Q: The target is an Hpt domain-containing protein from Clostridia: MEKAKLTVAGVNLHSGMERFMNNEGLYETFLLKFPRDLNMERLRQALAEEEASLAFRVAHTLLGIAANLSMESLYEVLRPATEALREGNIALAKKLMPRVEEAYLLIIEALK

The starting binder is a nanobody: EVQLVESGGGLVQAGGSLRLSCVASGIDVDLHIMAWYRQPPGNERDWVATIFQDIIEYADSVKGRFTVSRDNAKNTLYLQMNSLEPEDTATYYCWDLLGMIWGQGTLVTVSS

Here is the predicted structure of the unmutated complex.
Amino acid sequence: MEKAKLTVAGVNLHSGMERFMNNEGLYETFLLKFPRDLNMERLRQALAEEEASLAFRVAHTLLGIAANLSMESLYEVLRPATEALREGNIALAKKLMPRVEEAYLLIIEALK
Amino acid sequence: EVQLVESGGGLVQAGGSLRLSCVASGIDVDLHIMAWYRQPPGNERDWVATIFQDIIEYADSVKGRFTVSRDNAKNTLYLQMNSLEPEDTATYYCWDLLGMIWGQGTLVTVSS
Repeated sequence: MEKAKLTVAGVNLHSGMERFMNNEGLYETFLLKFPRDLNMERLRQALAEEEASLAFRVAHTLLGIAANLSMESLYEVLRPATEALREGNIALAKKLMPRVEEAYLLIIEALK
Repeated sequence: EVQLVESGGGLVQAGGSLRLSCVASGIDVDLHIMAWYRQPPGNERDWVATIFQDIIEYADSVKGRFTVSRDNAKNTLYLQMNSLEPEDTATYYCWDLLGMIWGQGTLVTVSS
């Protein structure tokens, strides 16, 4: 696990370690499973199909994952997109997605 | 307010089984990384198991004997404990990793 890359990607490793009661191996296990999560792909598809309800549920799940794993940069950019989708505002969510994509891809790259 | 209430503890003979419950309020248990910890008398809390969505991890000492599950409709986390040993004697706590909140615990005593 590349701690410096994760920090640059906006993962708060101190906060994540506290949540995992300083069990670094367990925290790493959950982080390394994140690239296999399908919610980002499902979000892209739901937005392309303009399925606002599905897009909200998927975004909300991904937001929860980011919060639990202390992926703070992803959380902060995903939160307003998730709230836009809660209101059915697909246009605003799509406008916010480039920042969400950037934050997400930095984390994925750091976890390779 | 987030609250976690453990129950189901008691006295059981070695080789026996017991199921613990953790009823949550203020959160949805399927959106939080949830864990079981235990504190043997006179010792620090030890990690038992962690669950998030379809990801479950167990401590080596309980693997194969303990099973974590949840019922999202009841917002409840379970710990099924089989083949109990005297070394399993402890106060068992559920832990909400995101909120960093403990329940009050439920005592399990395994007699030989």

How does it sit, numbering each chain sequentially?

A: All structures and outcomes here are computed, not measured. In CDR1, the L31 and I33 backbones hydrogen-bond to target N68. CDR2 covers the area around target F30, with E57 forming a salt bridge to target K33. CDR3 gathers around target R19, while framework Y37, W47 and W102 rest against target M21 or L26.

Q: Does L98A, in CDR3, improve, impair or maintain binding?

A: It likely impairs it greatly. Alanine keeps the backbone hydrogen bond to target R19 but loses leucine's packing against target A67 and N68, suggesting that this side-chain contact matters.

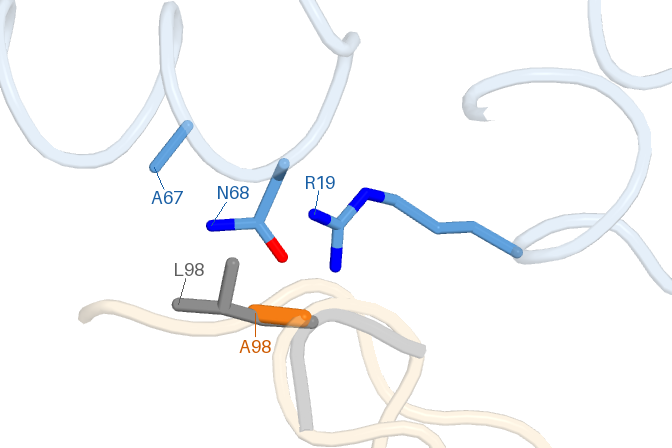
L98A beside target R19, A67 and N68, with the old side chain gray, the new one orange and target residues blue. Here and below, any dashes link polar atoms that lie close in one sampled model; the description keeps to bonds found in a majority of the models.

Q: How does the L97G variant, next door, bind compared with the parent?

A: It is predicted to bind more tightly and becomes the parent. Leucine lies against target R19 and F20, whereas glycine only grazes R19. However, binder F52 now reaches target N68, and binder Q53 reaches target I65. Removing bulk may let CDR2 settle closer.

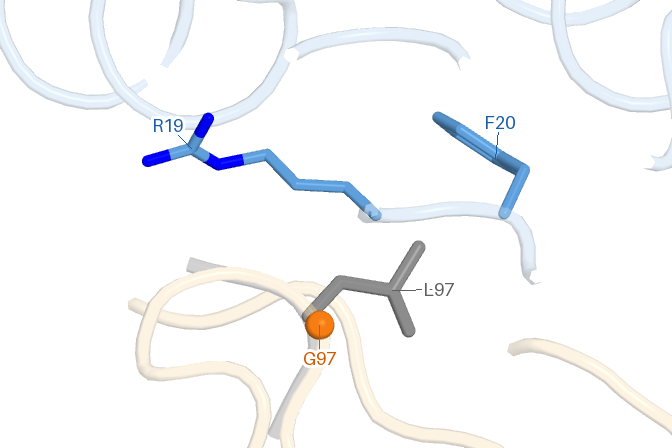
L97G beside target R19 and F20.

Q: How would I33L in CDR1, with T50W and I55Q in CDR2, change engagement?

A: They weaken predicted engagement. L33 adds target R19, and W50 spreads from target F30 onto F20, M21 and L26. Q55 keeps isoleucine's partners, but binder E57 loses its salt bridge. That loss may outweigh the extra packing, though no single mutation can be blamed.

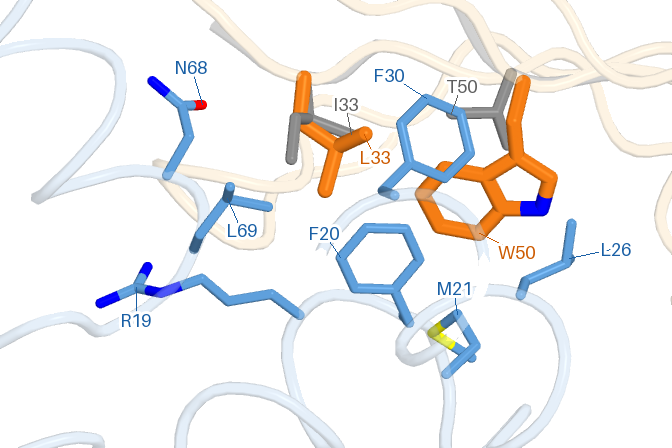
I33L and T50W among target R19, F20, M21, L26, F30 and N68.

Q: Would swapping the parent for the W95V variant improve our hit?

A: No, it is a predicted setback. This CDR3 tryptophan hydrogen-bonds to the target's R19 backbone and lies against R19 and M21. Valine cannot donate that bond and scarcely reaches M21. Binder L98 also trades packing on target A67 for R19.

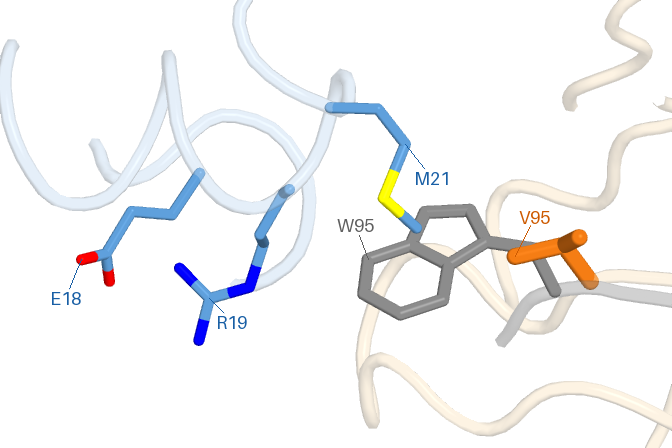
W95V near target E18, R19 and M21.

Q: Is the variant with I33M and I55M a poorer binder than the parent?

A: No, it is predicted to be about equivalent, so the parent stays. Both methionines preserve the isoleucines' contacts, while M33 adds target R19 and binder E57 packs against target K33. Both sites seem to tolerate a flexible hydrophobic replacement.

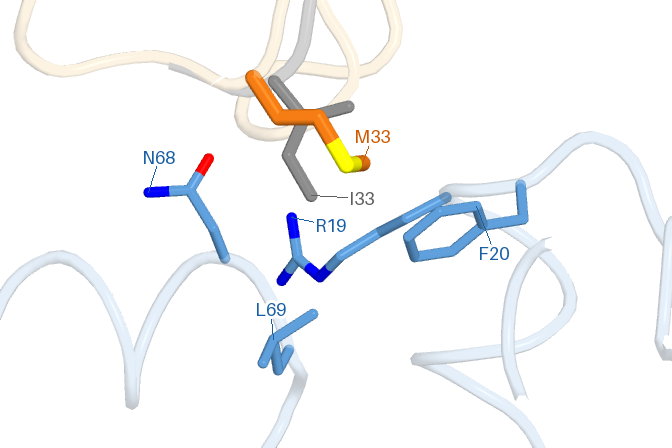
I33M beside target R19, F20, N68 and L69.

Q: Do I33V and G97V together improve, impair or maintain binding?

A: They likely impair it. V33 retains target F20 and N68, and V97 restores packing against target R19 and F20. The result fits a cost for bulk at binder position 97, although shortening position 33 could contribute.

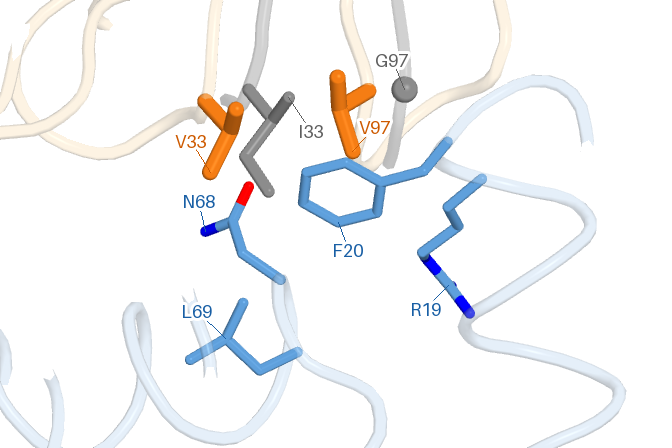
I33V and G97V near target R19, F20, N68 and L69.

Q: How does the variant with I33R and G97Q compare with the parent?

A: It is predicted to bind far more weakly. No reliable arrangement emerges, so contacts cannot explain the result. Placing arginine's charge where isoleucine meets target F20 is one plausible difficulty.

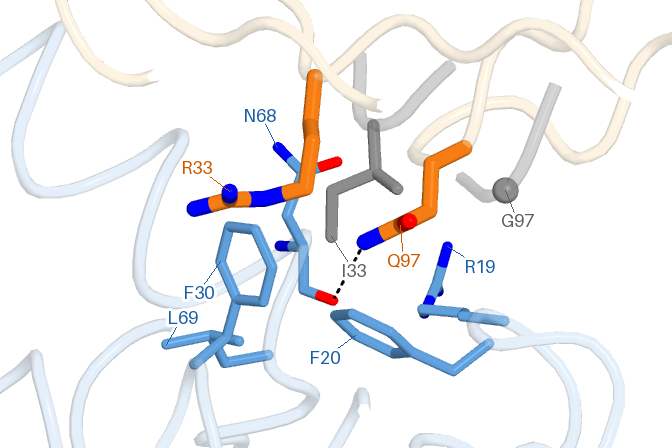
I33R and G97Q with target R19, F20, F30, N68 and L69.

Q: How would T50M, G97Q and M100E change engagement?

A: They sharply weaken it in the prediction. M50 adds target F20 and L26, and Q97 meets target F20 and hydrogen-bonds to the N68 backbone. But E100, in CDR3, gives up methionine's hold on target E18 and R19, perhaps repelled by E18. Binder F52, Q53 and E57 also lose target N68, I65 and L26, respectively. The mutations' individual shares are unclear.

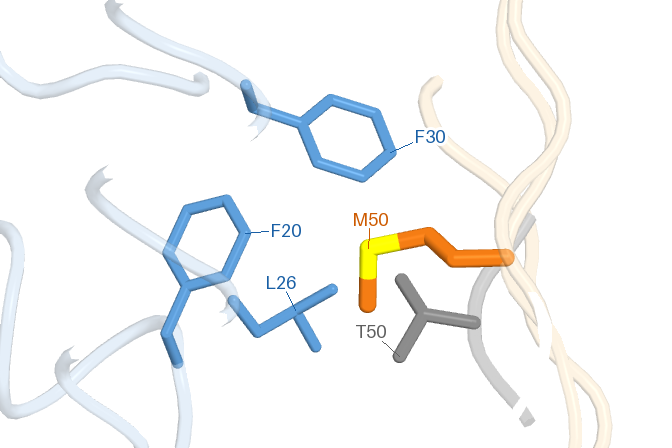
T50M beside target F20, L26 and F30.

Q: Would adopting L31F with G97D improve our hit?

A: No, a large setback is expected. F31 adds packing against target H60 and G64, while D97 rests on target R19 and bonds to it through the backbone. Yet binder F52 and Q53 lose the contacts that came with glycine, so local gains may come at CDR2's expense.

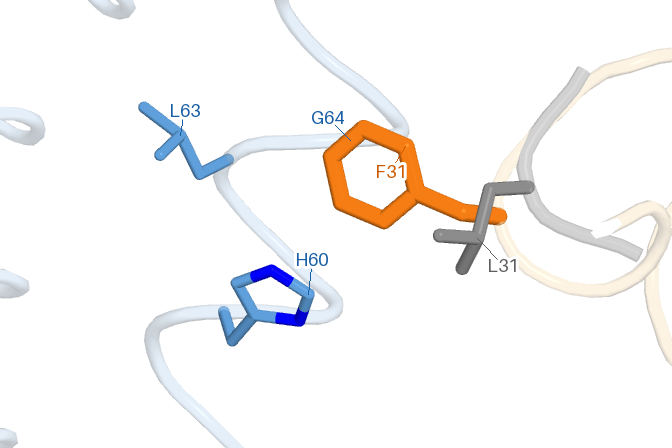
L31F beside target H60, L63 and G64.

Q: Is the F52L variant a poorer binder than the parent?

A: No, it is modelled as roughly equivalent and is not kept. In CDR2, leucine retains target F30 and N68 and exchanges I65 for L69, while binder M100 loses target R19. An aromatic ring appears dispensable here.

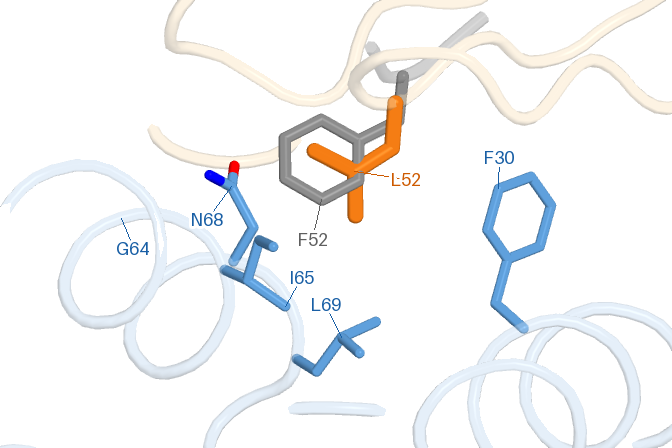
F52L among target F30, G64, I65, N68 and L69.

Q: Does M100W improve, impair or maintain binding?

A: It likely impairs it severely. Tryptophan keeps methionine's contacts with target E18 and R19 and adds M21, so the contacts do not explain the drop. A large, rigid ring may fit poorly beside these charged residues.

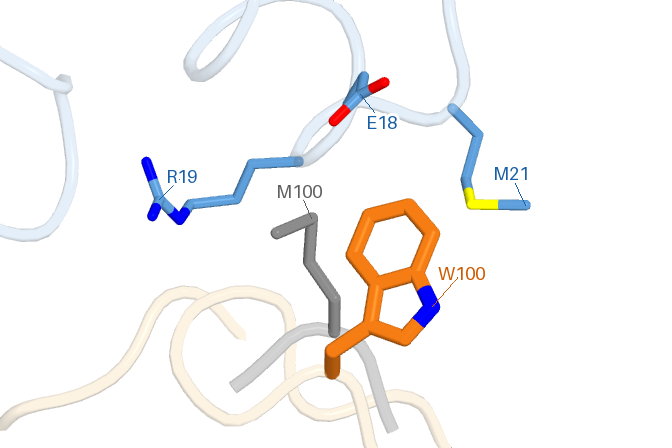
M100W beside target E18, R19 and M21.

Q: How does the L98N variant bind compared with the parent?

A: It is expected to bind more weakly. Asparagine preserves the backbone bond to target R19 and packing against N68, but loses A67. That target methyl group probably suits leucine better than a polar amide.

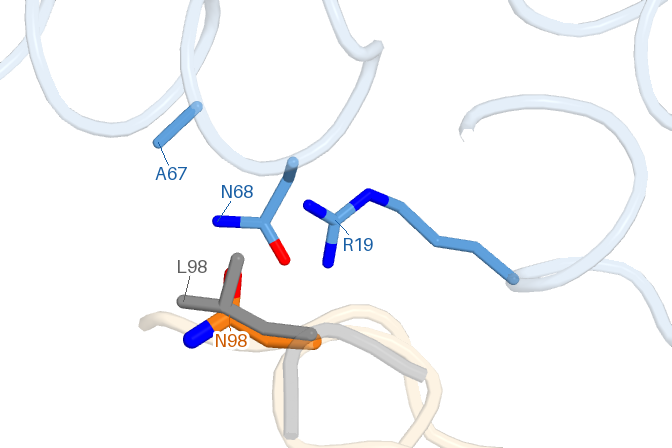
L98N near target R19, A67 and N68.

Q: How would G97D alone change engagement?

A: It greatly weakens predicted engagement. Aspartate again gains packing and a backbone bond with target R19, and binder Q53 again loses target I65. Even beside an arginine, this acidic side chain is costly without L31F, perhaps because it crowds the interface.

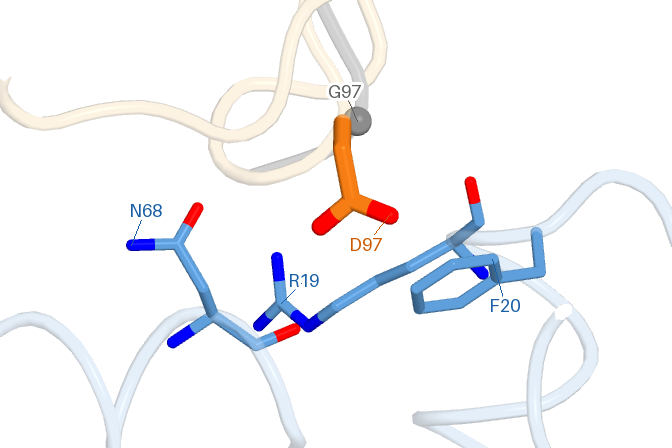
G97D beside target R19, F20 and N68.

Q: Would swapping in E57L and W95Y improve our hit?

A: No, it is predicted to be a lateral change, and the parent stays. Y95 reproduces tryptophan's packing and hydrogen bond, as an aromatic donor can. L57 keeps target T29 and F30 but loses L26 and the K33 salt bridge, so that bridge seems inessential in this pairing.

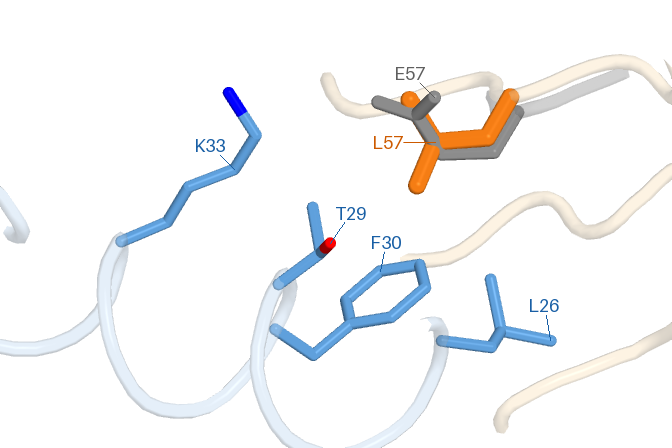
E57L beside target L26, T29, F30 and K33.

Q: Is the variant with L31S, I55V and L98S a poorer binder?

A: No, it is computed to be about equal and is not carried forward. S31 keeps the backbone bond to target N68, and V55 still meets target F30 and K33. S98 replaces leucine's packing with a hydrogen bond to target N68, possible compensation that the alanine and asparagine variants lack. Binder I33 and F52 also gain target R19 and L69, respectively, while binder M100 loses R19.

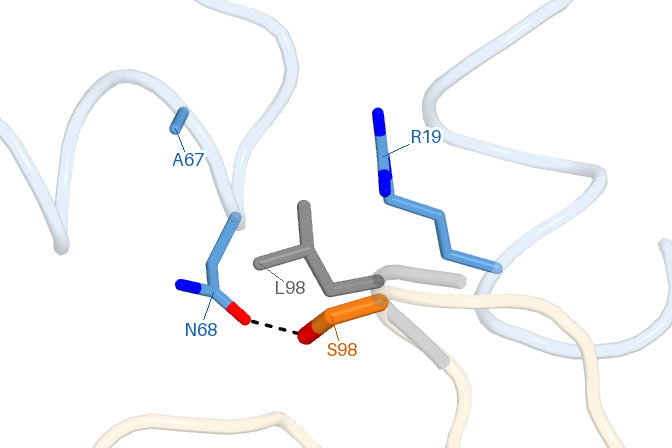
L98S beside target R19, A67 and N68.

Q: How does the variant with I33L and M100R compare with the parent?

A: It is predicted to bind more tightly, and both mutations join G97 in the parent. L33 keeps isoleucine's contacts. R100 forms a salt bridge with target E18 and a hydrogen bond to target S15, despite lying near the positive charge of target R19. These polar bonds plausibly drive the gain, though neither mutation is tested alone.

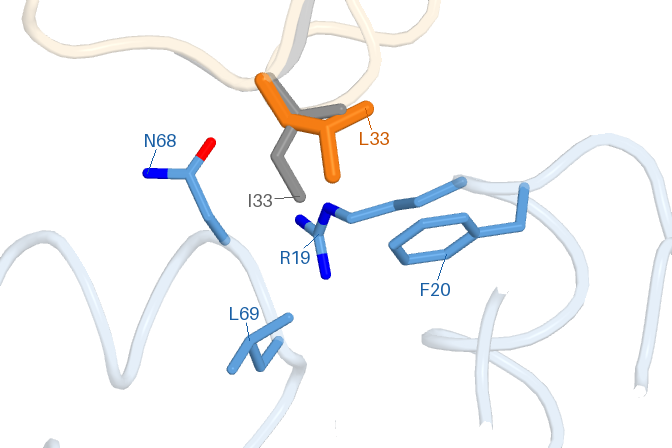
I33L near target R19, F20, N68 and L69.

Q: How would L31F, F52L and I55T change engagement?

A: They strengthen predicted engagement, and all are kept. F31 adds target H60, L63 and G64, L52 exchanges target I65 for L69, and T55 retains target F30 and K33. Binder Q53 gains target T61. Wider coverage of this helix may explain the benefit, but the credit belongs to the combination.

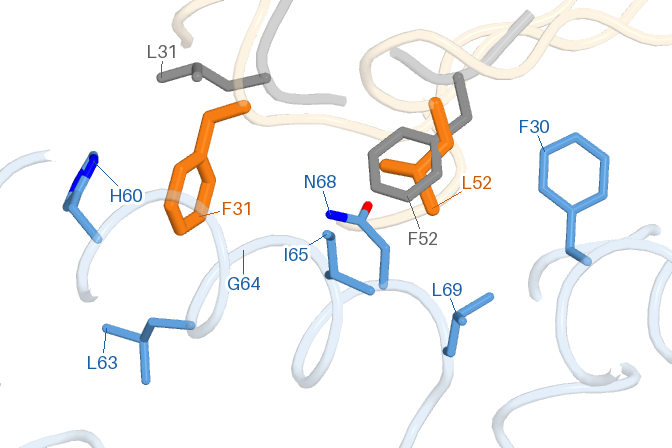
F52L and L31F among target F30, H60, L63, G64, I65, N68 and L69.

Q: Which design comes out best overall?

A: The one carrying L31F, I33L, F52L, I55T, L97G and M100R: EVQLVESGGGLVQAGGSLRLSCVASGIDVDFHLMAWYRQPPGNERDWVATILQDTIEYADSVKGRFTVSRDNAKNTLYLQMNSLEPEDTATYYCWDGLGRIWGQGTLVTVSS

It is predicted to bind far better than the start, with a confidently modelled interface.

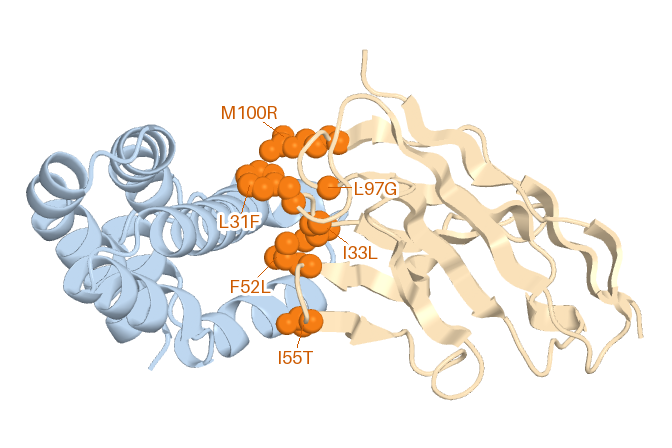
The final complex, with the target pale blue, the binder pale orange and side chains that differ from the start as orange spheres.

Q: What does this target want from a binder?

A: The predictions favor CDR1 backbone bonds to target N68, with a hydrophobic residue at binder position 33 against target F20. They favor F31 over the target's H60 to G64 stretch, at least alongside L52 and T55, which cover target F30.

In CDR3, they favor an aromatic hydrogen-bond donor at 95, glycine at 97, leucine at 98 against target A67 and N68, and, alongside L33, arginine at 100 facing target S15 and E18. They disfavor valine at 95, added bulk or negative charge at 97, alanine or asparagine at 98, and tryptophan at 100. Binder R33, W50 and E100 are also suspect, though seen only in combinations. Extra contacts at one position tend not to help when CDR2 loses its own.